# Designing a minibinder for a bacterial FCP1 homology domain-containing protein

Target sequence: MKNREWHKEKIVSIDFDGVLSQYNGWEGEDITGKPIIGAKDFILRLIESGYKPVVFTTRNPELISSWLNEFGFPDIEVTNTKYPSLVYIDDRCVKFDGDFSKLDSDLKDYDVYWRKKDNRIFDSLKDSKK

Starting binder sequence: GDKAKEEIKEILKKEYGADKELVAELKEDKEKTIYAAAFVGKGDDPNDPDNLQGLVIELYKDGKLVIRSQSFTKEQRKELIKLLNQ

This is the structural model for those sequences.
């Protein structure tokens, strides 16, 4: 079997929901948010810097490729398979540094941001109107 | 203050195409002032909560500007849309 030379591709694996697209929890396979502000420019900067961005998603890759095209993203690879990558960018992750006891602490403090919203920002915007 | 809020609104209009916006000062310290913003872009349906966009903007004393996206729940987006259209 001919192996893809993963390390030479400088792959940056990027999650779709909550990183490229707005996400409020799972609403169905075909329900996707609008692009997060800055996401397209970030992808362009990655390519310009010599990295290969790859979207790593649990969603249908054809649907996400169409979404990317619809919103003017460059033509980038979309996959359901975890590629060997230089780095993984995901809004729901814990960085492991070799200390398992730190992971216990990180998990106890972990809160999924899209289920627990910081109401102070929302309240401040409401008050700005009146 | 108020003049800084108007500068943020101008940035939203010019850089992000904002048509309607809300801006609030969240915090000020000796290094920076932090703002929140919510807006709908020119040409987008202003009644569709999925068109509401949110930002947190950090303006440092040295002129450095850091902009991050800010997510809201669907219910929060509906309320912000109502406020934008008042």
């Amino acid at each position: 079997m001919k192996n893809r030379e993963w390390h030479k591709e400088k792959i940056v694996s990027i999650d779709f929901d909550g990183v490229l697209s707005q996400y409020n929890g799972w609403e169905g396979e075909d329900i996707t948010g609008k692009p997060i502000i800055g996401a397209k420019d970030f992808i362009l900067r990655l390519i310009e810097s010599g990295y290969k961005p790859v979207v790593f998603t649990t969603r249908n890759p054809e649907l996400i490729s169409s979404w990317l095209n619809e919103f003017g993203f460059p033509d980038i690879e979309v996959t359901n398979t975890k590629y060997p990558s230089l780095v993984y960018i995901d809004d729901r992750c814990v960085k492991f540094d070799g200390d398992f006891s730190k992971l216990d602490s990180d998990l106890k403090d972990y809160d999924v941001y899209w289920r627990k919203k910081d109401n102070r920002i929302f309240d401040s915007l409401k008050d700005s109107k009146k | 203050g108020d003049k800084a809020k108007e500068e943020i609104k101008e940035i939203l209009k010019k850089e992000y195409g904002a048509d309607k916006e809300l801006v609030a000062e969240l915090k000020e310290d000796k290094e920076k002032t932090i703002y929140a913003a919510a807006f709908v872009g020119k040409g987008d349906d202003p009644n569709d909560p999925d068109n509401l966009q949110g930002l947190v903007i950090e303006l440092y004393k040295d002129g450095k500007l850091v902009i991050r996206s800010q997510s809201f729940t669907k219910e929060q987006r509906k309320e912000l849309i109502k406020l934008l259209n008042q």

All structures and effects described here come from computational prediction, not from measurement.

## The binder's second helix and the loop before it

The first step is Arg77Ile, in the binder's second helix, where the arginine hydrogen bonds to target Asn24. For binding, the mutation is predicted to be harmful, so the starting design remains the incumbent, the best design so far. The variant has no reliable modelled position on the target. Isoleucine's side chain cannot hydrogen bond, which probably makes it a poor partner for an asparagine.

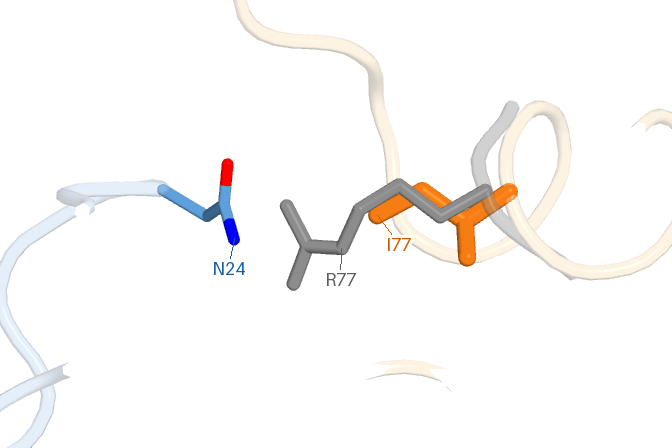
Arg77Ile beside target Asn24, with the old side chain in gray, the new one in orange and target residues in blue. Here and below, any dashes link polar atoms that lie close in one sampled model; a bond that most other predictions lack is treated as absent in the text.

Gln70Ile alters a binder loop residue that rests against target Ile121. Relative to the incumbent, its predicted effect is to reduce binding, and it is dropped. The complex is too uncertain to show new contacts. A hydrophobic neighbor does not guarantee that isoleucine will fit, and glutamine's reach or polar tip may matter here.

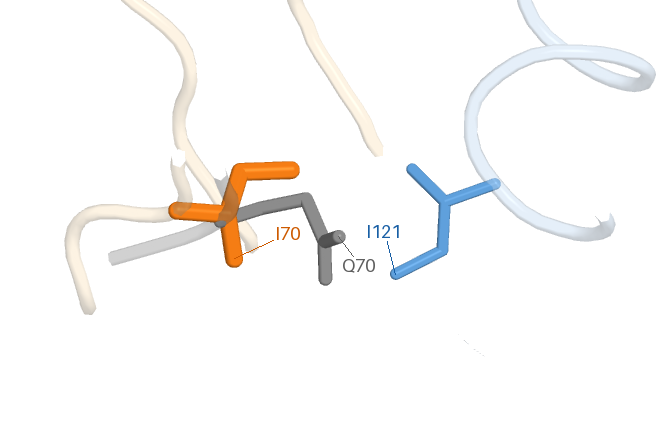
Gln70Ile with target Ile121.

Back in the second helix, Leu80Lys replaces a leucine lying against target Phe122. This binder is predicted to bind far more weakly than the incumbent, and no dependable arrangement emerges. The likely cost is putting a charge where a nonpolar side chain covered an aromatic ring.

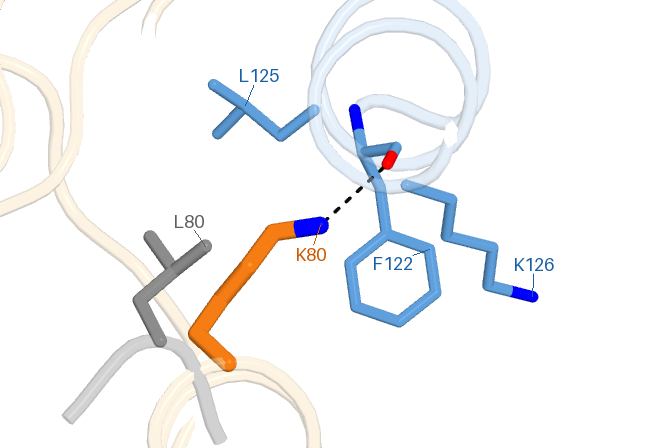
Leu80Lys with target Phe122, Leu125 and Lys126.

## The face opposite target Ile121 and Leu125

Next comes Ala24Gly + Ala37Glu + Gln86Glu. Ala24, in the first strand, sits against target Ser124 and Leu125; Ala37, in the second, grazes Leu125; and terminal Gln86 brushes target Lys129. Predicted binding worsens sharply, and the binder cannot be placed with confidence. Losing a methyl group and adding a charge near the target's leucine are both plausible causes, but the mutations cannot be judged separately.

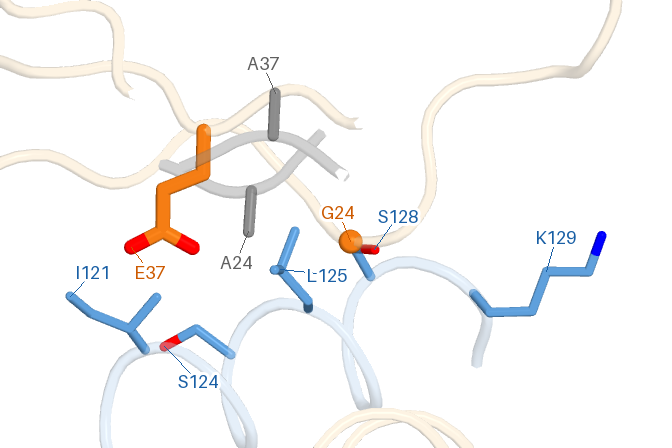
Ala24Gly and Ala37Glu, laid onto the earlier design's pose, with target Ile121, Ser124, Leu125, Ser128 and Lys129.

Ala36Asp changes a second-strand alanine that also meets target Leu125. Upon this mutation, the complex is predicted to form much less readily, and its geometry becomes uncertain. Aspartate is larger, charged and poorly suited to strands, so the site probably favors something small and nonpolar.

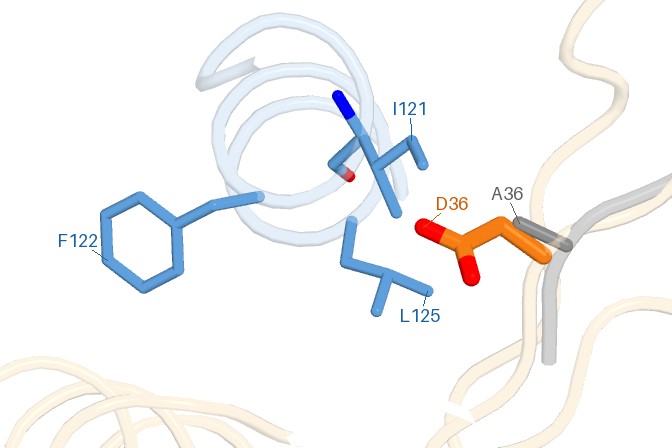
Ala36Asp with target Ile121, Phe122 and Leu125.

Phe39Tyr + Gln70Asn + Phe72Leu touches two patches. Second-strand Phe39 contacts target Ile37, while in the binder's loop Gln70 meets target Ile121 and Phe72 spans Ile121, Phe122 and Leu125. All told, the variant is expected to bind more weakly, and it yields no trustworthy contacts. Shortening both loop residues may leave the target's hydrophobic helix less covered, though the tyrosine's hydroxyl could also contribute.

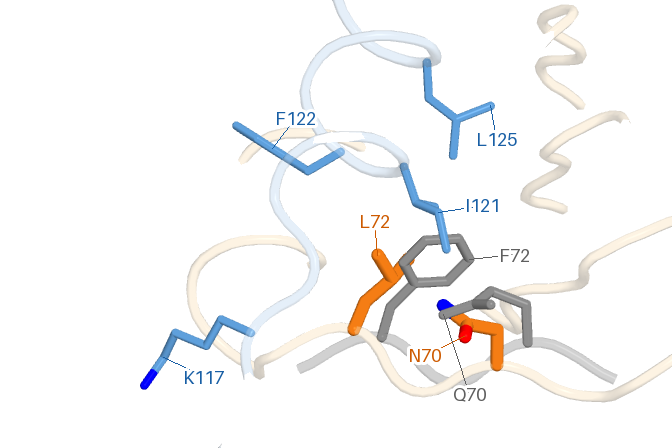
Phe72Leu and Gln70Asn with target Lys117, Ile121, Phe122 and Leu125.

Ala4Ser + Phe72Arg + Lys82Glu replaces the same phenylalanine, along with two helical residues that have no consistent contact with the target. The combination is predicted to harm binding, and the model settles on no clear placement. Arginine among three hydrophobic target residues is the natural suspect, although it is not tested alone.

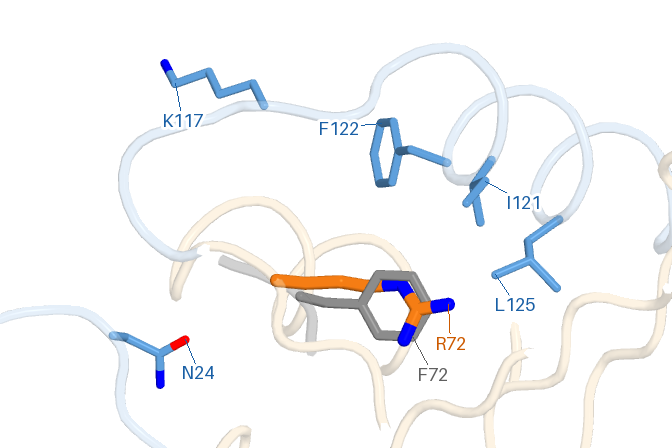
Phe72Arg with target Asn24, Lys117, Ile121, Phe122 and Leu125.

In Leu26Val + Ala38Leu + Leu52Ala, first-strand Leu26 lies against target Ile121, second-strand Ala38 skims target Leu125, and loop residue Leu52 skims target Gln22. What this does to predicted binding is essentially nothing, so the starting design stays. Val26 keeps its contact, Leu38 remains marginal and Ala52 loses touch. Binder Val56 and Leu80 gain contacts with target Ile121 and Leu125 respectively, while binder Lys27 approaches the like-charged target Arg120. These small gains and costs may cancel.

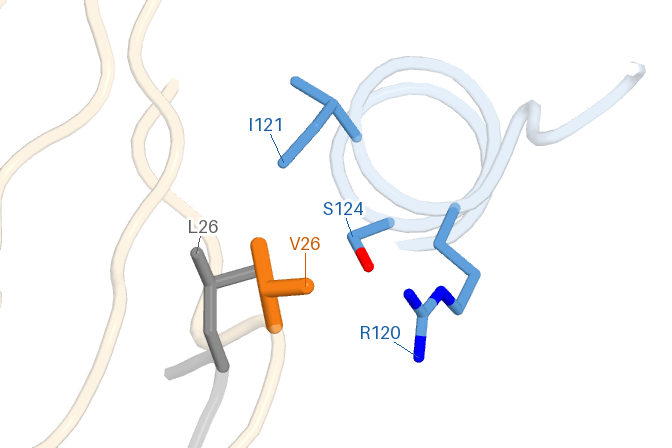
Leu26Val with target Arg120, Ile121 and Ser124.

## Opposite the target's loops

Ser71Ala removes a hydroxyl from the binder loop between Gln70 and Phe72, where the serine makes no lasting target contact. This binder is predicted to bind more strongly and becomes the incumbent. Ala71 nestles against target Asn24 and Trp114. Elsewhere, binder Glu15 and Ile67 reach target Ile37 as Leu55 leaves it, and binder Gln53 meets target Gln22. A methyl group probably fits beside the tryptophan more easily than a hydroxyl that needs a hydrogen-bonding partner.

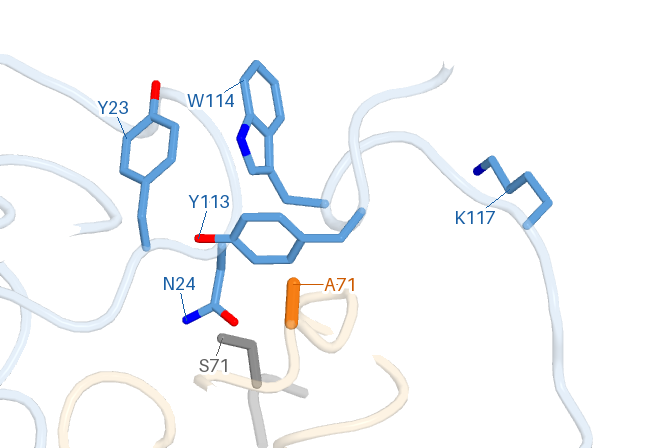
Ser71Ala with target Tyr23, Asn24, Tyr113, Trp114 and Lys117.

The following step is Gly41Leu + Asp50Asn + Gln53Tyr. Second-strand Gly41 has no regular target contact. Loop residue Asp50 touches target Ile31 and lies near the like-charged Glu27, and third-strand Gln53 rests on target Gln22 and Lys34. Predicted binding improves, and all three mutations are carried forward.

Leu41 makes no steady contact either, and Asn50 only brushes target Glu27 and Lys34. Tyr53 keeps both of glutamine's partners, adds target Ile37 and hydrogen bonds to the backbone of target Pro35. Binder Leu52 gains a backbone hydrogen bond to target Gln22, while binder Glu15 and Ser69 lose contacts. Relief of charge repulsion and tyrosine's broader surface could both help, but neither is isolated.

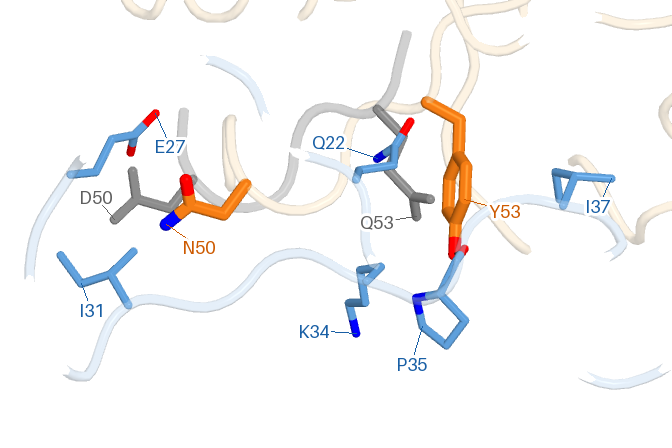
Gln53Tyr and Asp50Asn with target Gln22, Glu27, Ile31, Lys34, Pro35 and Ile37.

## Around the target's helix

Ala38Phe enlarges the second-strand residue that just reaches target Leu125. Upon this mutation, the complex is predicted to form less readily, and the incumbent stands. The ring touches Leu125 no more than alanine does, and binder Ser69 loses contact with target Ile36. The added bulk may shift neighboring residues without adding useful interface.

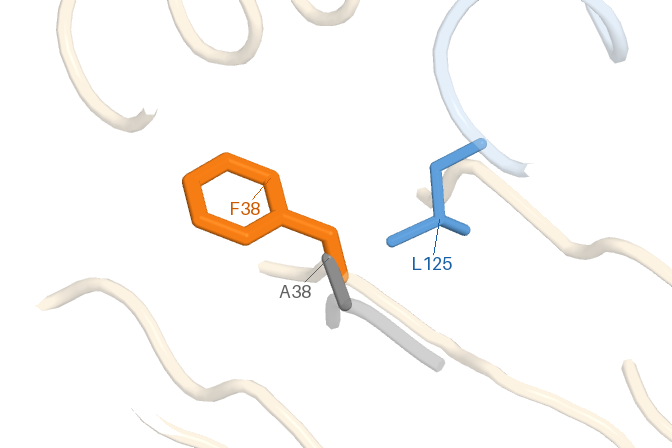
Ala38Phe with target Leu125.

Ala36Trp + Gln76Phe + Glu79Ile revisits the alanine against target Leu125 and changes two second-helix residues flanking target Phe122. Gln76 also hydrogen bonds to target Asn119, and Glu79 forms a salt bridge with target Lys126. All told, the variant is expected to bind far more weakly, with no credible modelled complex. The new side chains can make neither polar interaction, and tryptophan may crowd a site suited to alanine.

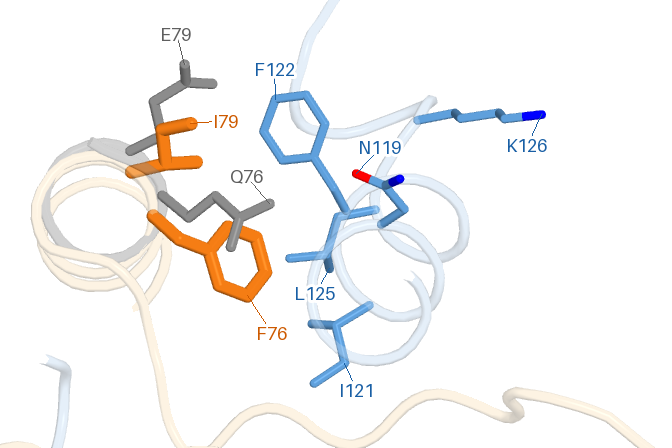
Gln76Phe and Glu79Ile with target Asn119, Ile121, Phe122, Leu125 and Lys126.

Ala4Ser + Glu28Asp + Ala38Phe pairs the phenylalanine substitution near target Leu125 with changes in the first helix and first strand, at residues that do not consistently touch the target. The set is predicted to benefit binding and gives the new incumbent.

Ser4 and Asp28 remain out of contact, and Phe38 is still marginal. Binder Asn50 now hydrogen bonds to the backbone of target Asp30, Thr32 and Gly33. Meanwhile, binder Leu52 and Tyr53 let go of target Gln22, and Tyr53 also leaves target Ile37. Since Ala38Phe alone is unfavorable, the gain seems to depend on one or both of its companions, though their contacts do not explain how.

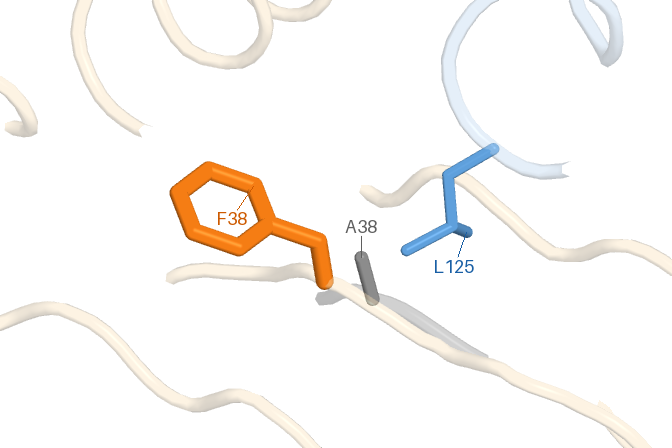
Ala38Phe with target Leu125.

In Lys5Gln + Gln70Val + Leu80Val, first-helix Lys5 grazes target Ser128, Gln70 meets target Ile121, and Leu80 covers target Phe122 and Leu125. The predicted effect is a large reduction in binding, and the binder's placement becomes unreliable. Valine may be too short at either site. Every replacement tried at 70 or 80 appears in a poorer variant, but this step cannot apportion the loss.

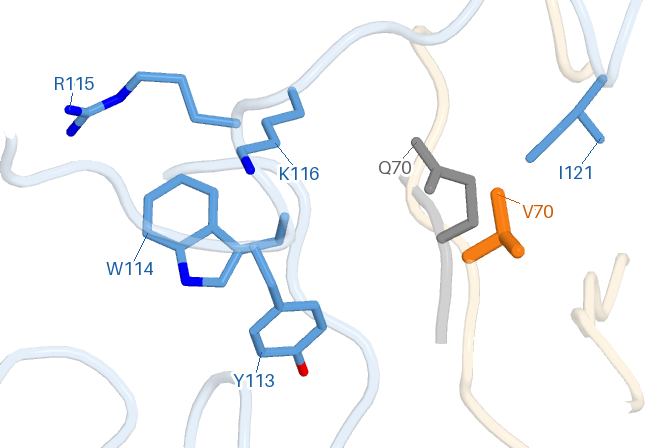
Gln70Val with target Tyr113, Trp114, Arg115, Lys116 and Ile121.

## The binder's first helix and its sheet

Lys5Leu + Lys27Ser + Leu59Arg changes the lysine that skims target Ser128 and two residues, in the first and third strands, with no steady target contact. This binder is predicted to bind far more weakly and is set aside. None of the new residues engages the target. Binder Tyr53 regains target Ile37 and binder Gln76 regains its bond to target Asn119. However, binder Asn50 loses its bonds to target Asp30 and Gly33, and binder Ala71 loses a backbone hydrogen bond with target Trp114. Those losses may matter, but their cause is unclear.

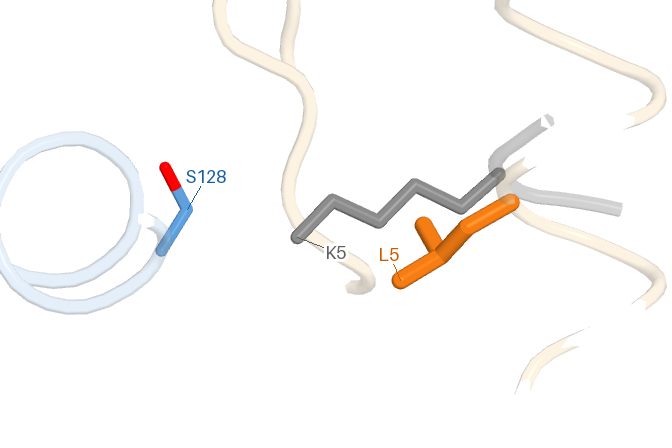
Lys5Leu with target Ser128.

Lys5Leu + Leu59Arg + Ile67Leu repeats two of those mutations, leaves Lys27 alone and changes a fourth-strand isoleucine that lightly touches target Ile37. Predicted binding improves, and the variant becomes the incumbent. Leu5 and Arg59 stay out of contact, Leu67 settles against target Ile37, and binder Val56 meets target Ile121. Leucine's different branching may give a closer fit. The contrast with the previous step could reflect keeping Lys27, gaining Leu67, or both.

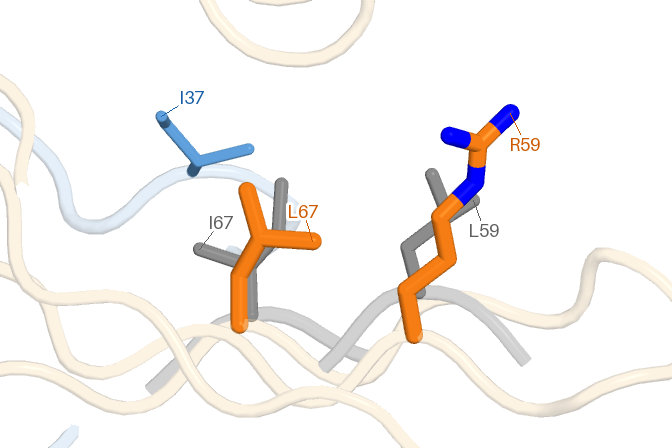
Ile67Leu and Leu59Arg with target Ile37.

## What this target wants

That last variant is the best overall. It is predicted to bind far better than the start, with a confidently modelled interface, and carries Ala4Ser + Lys5Leu + Glu28Asp + Ala38Phe + Gly41Leu + Asp50Asn + Gln53Tyr + Leu59Arg + Ile67Leu + Ser71Ala.

Final binder sequence: GDKSLEEIKEILKKEYGADKELVAELKDDKEKTIYAAFFVLKGDDPNDPNNLYGLVIERYKDGKLVLRSQAFTKEQRKELIKLLNQ

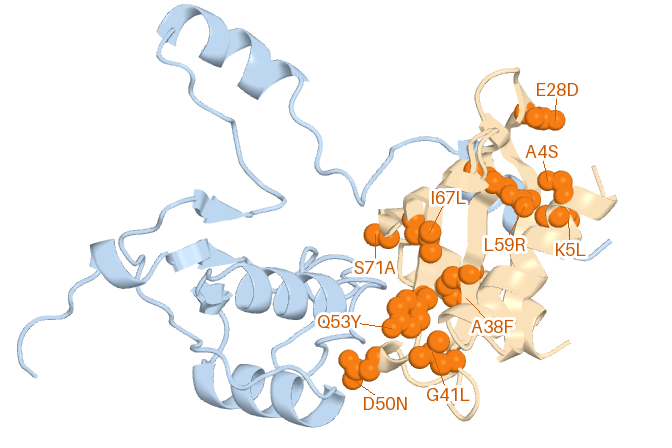
The final complex, with the target in pale blue, the binder in pale orange and side chains that differ from the start as orange spheres.

The predictions favor close, nonpolar coverage of target Ile121, Phe122 and Leu125. On the binder, that means small alanines at 24 and 36, an aliphatic residue at 26, phenylalanine at 72 and leucine at 80. Around this core they favor keeping the binder's long polar residues Gln70, Gln76 and Glu79, along with Arg77, which ends up against target Asn24 and in a salt bridge with target Glu27.

Along the target's loops, the clearest predicted preference is alanine over serine at binder position 71, beside target Trp114. With less certainty, because they arrive in combinations, the predictions favor binder Asn50 and Tyr53 for hydrogen bonding to the target backbone between Asp30 and Pro35, and binder Leu67 against target Ile37.

They disfavor charges within the hydrophobic patch, as at binder positions 36 and 80, and isoleucine in place of Gln70 or Arg77. Variants that shrink the binder's side chains at 72 or 80, or put tryptophan at 36, also fare worse in the predictions, though always with other mutations present.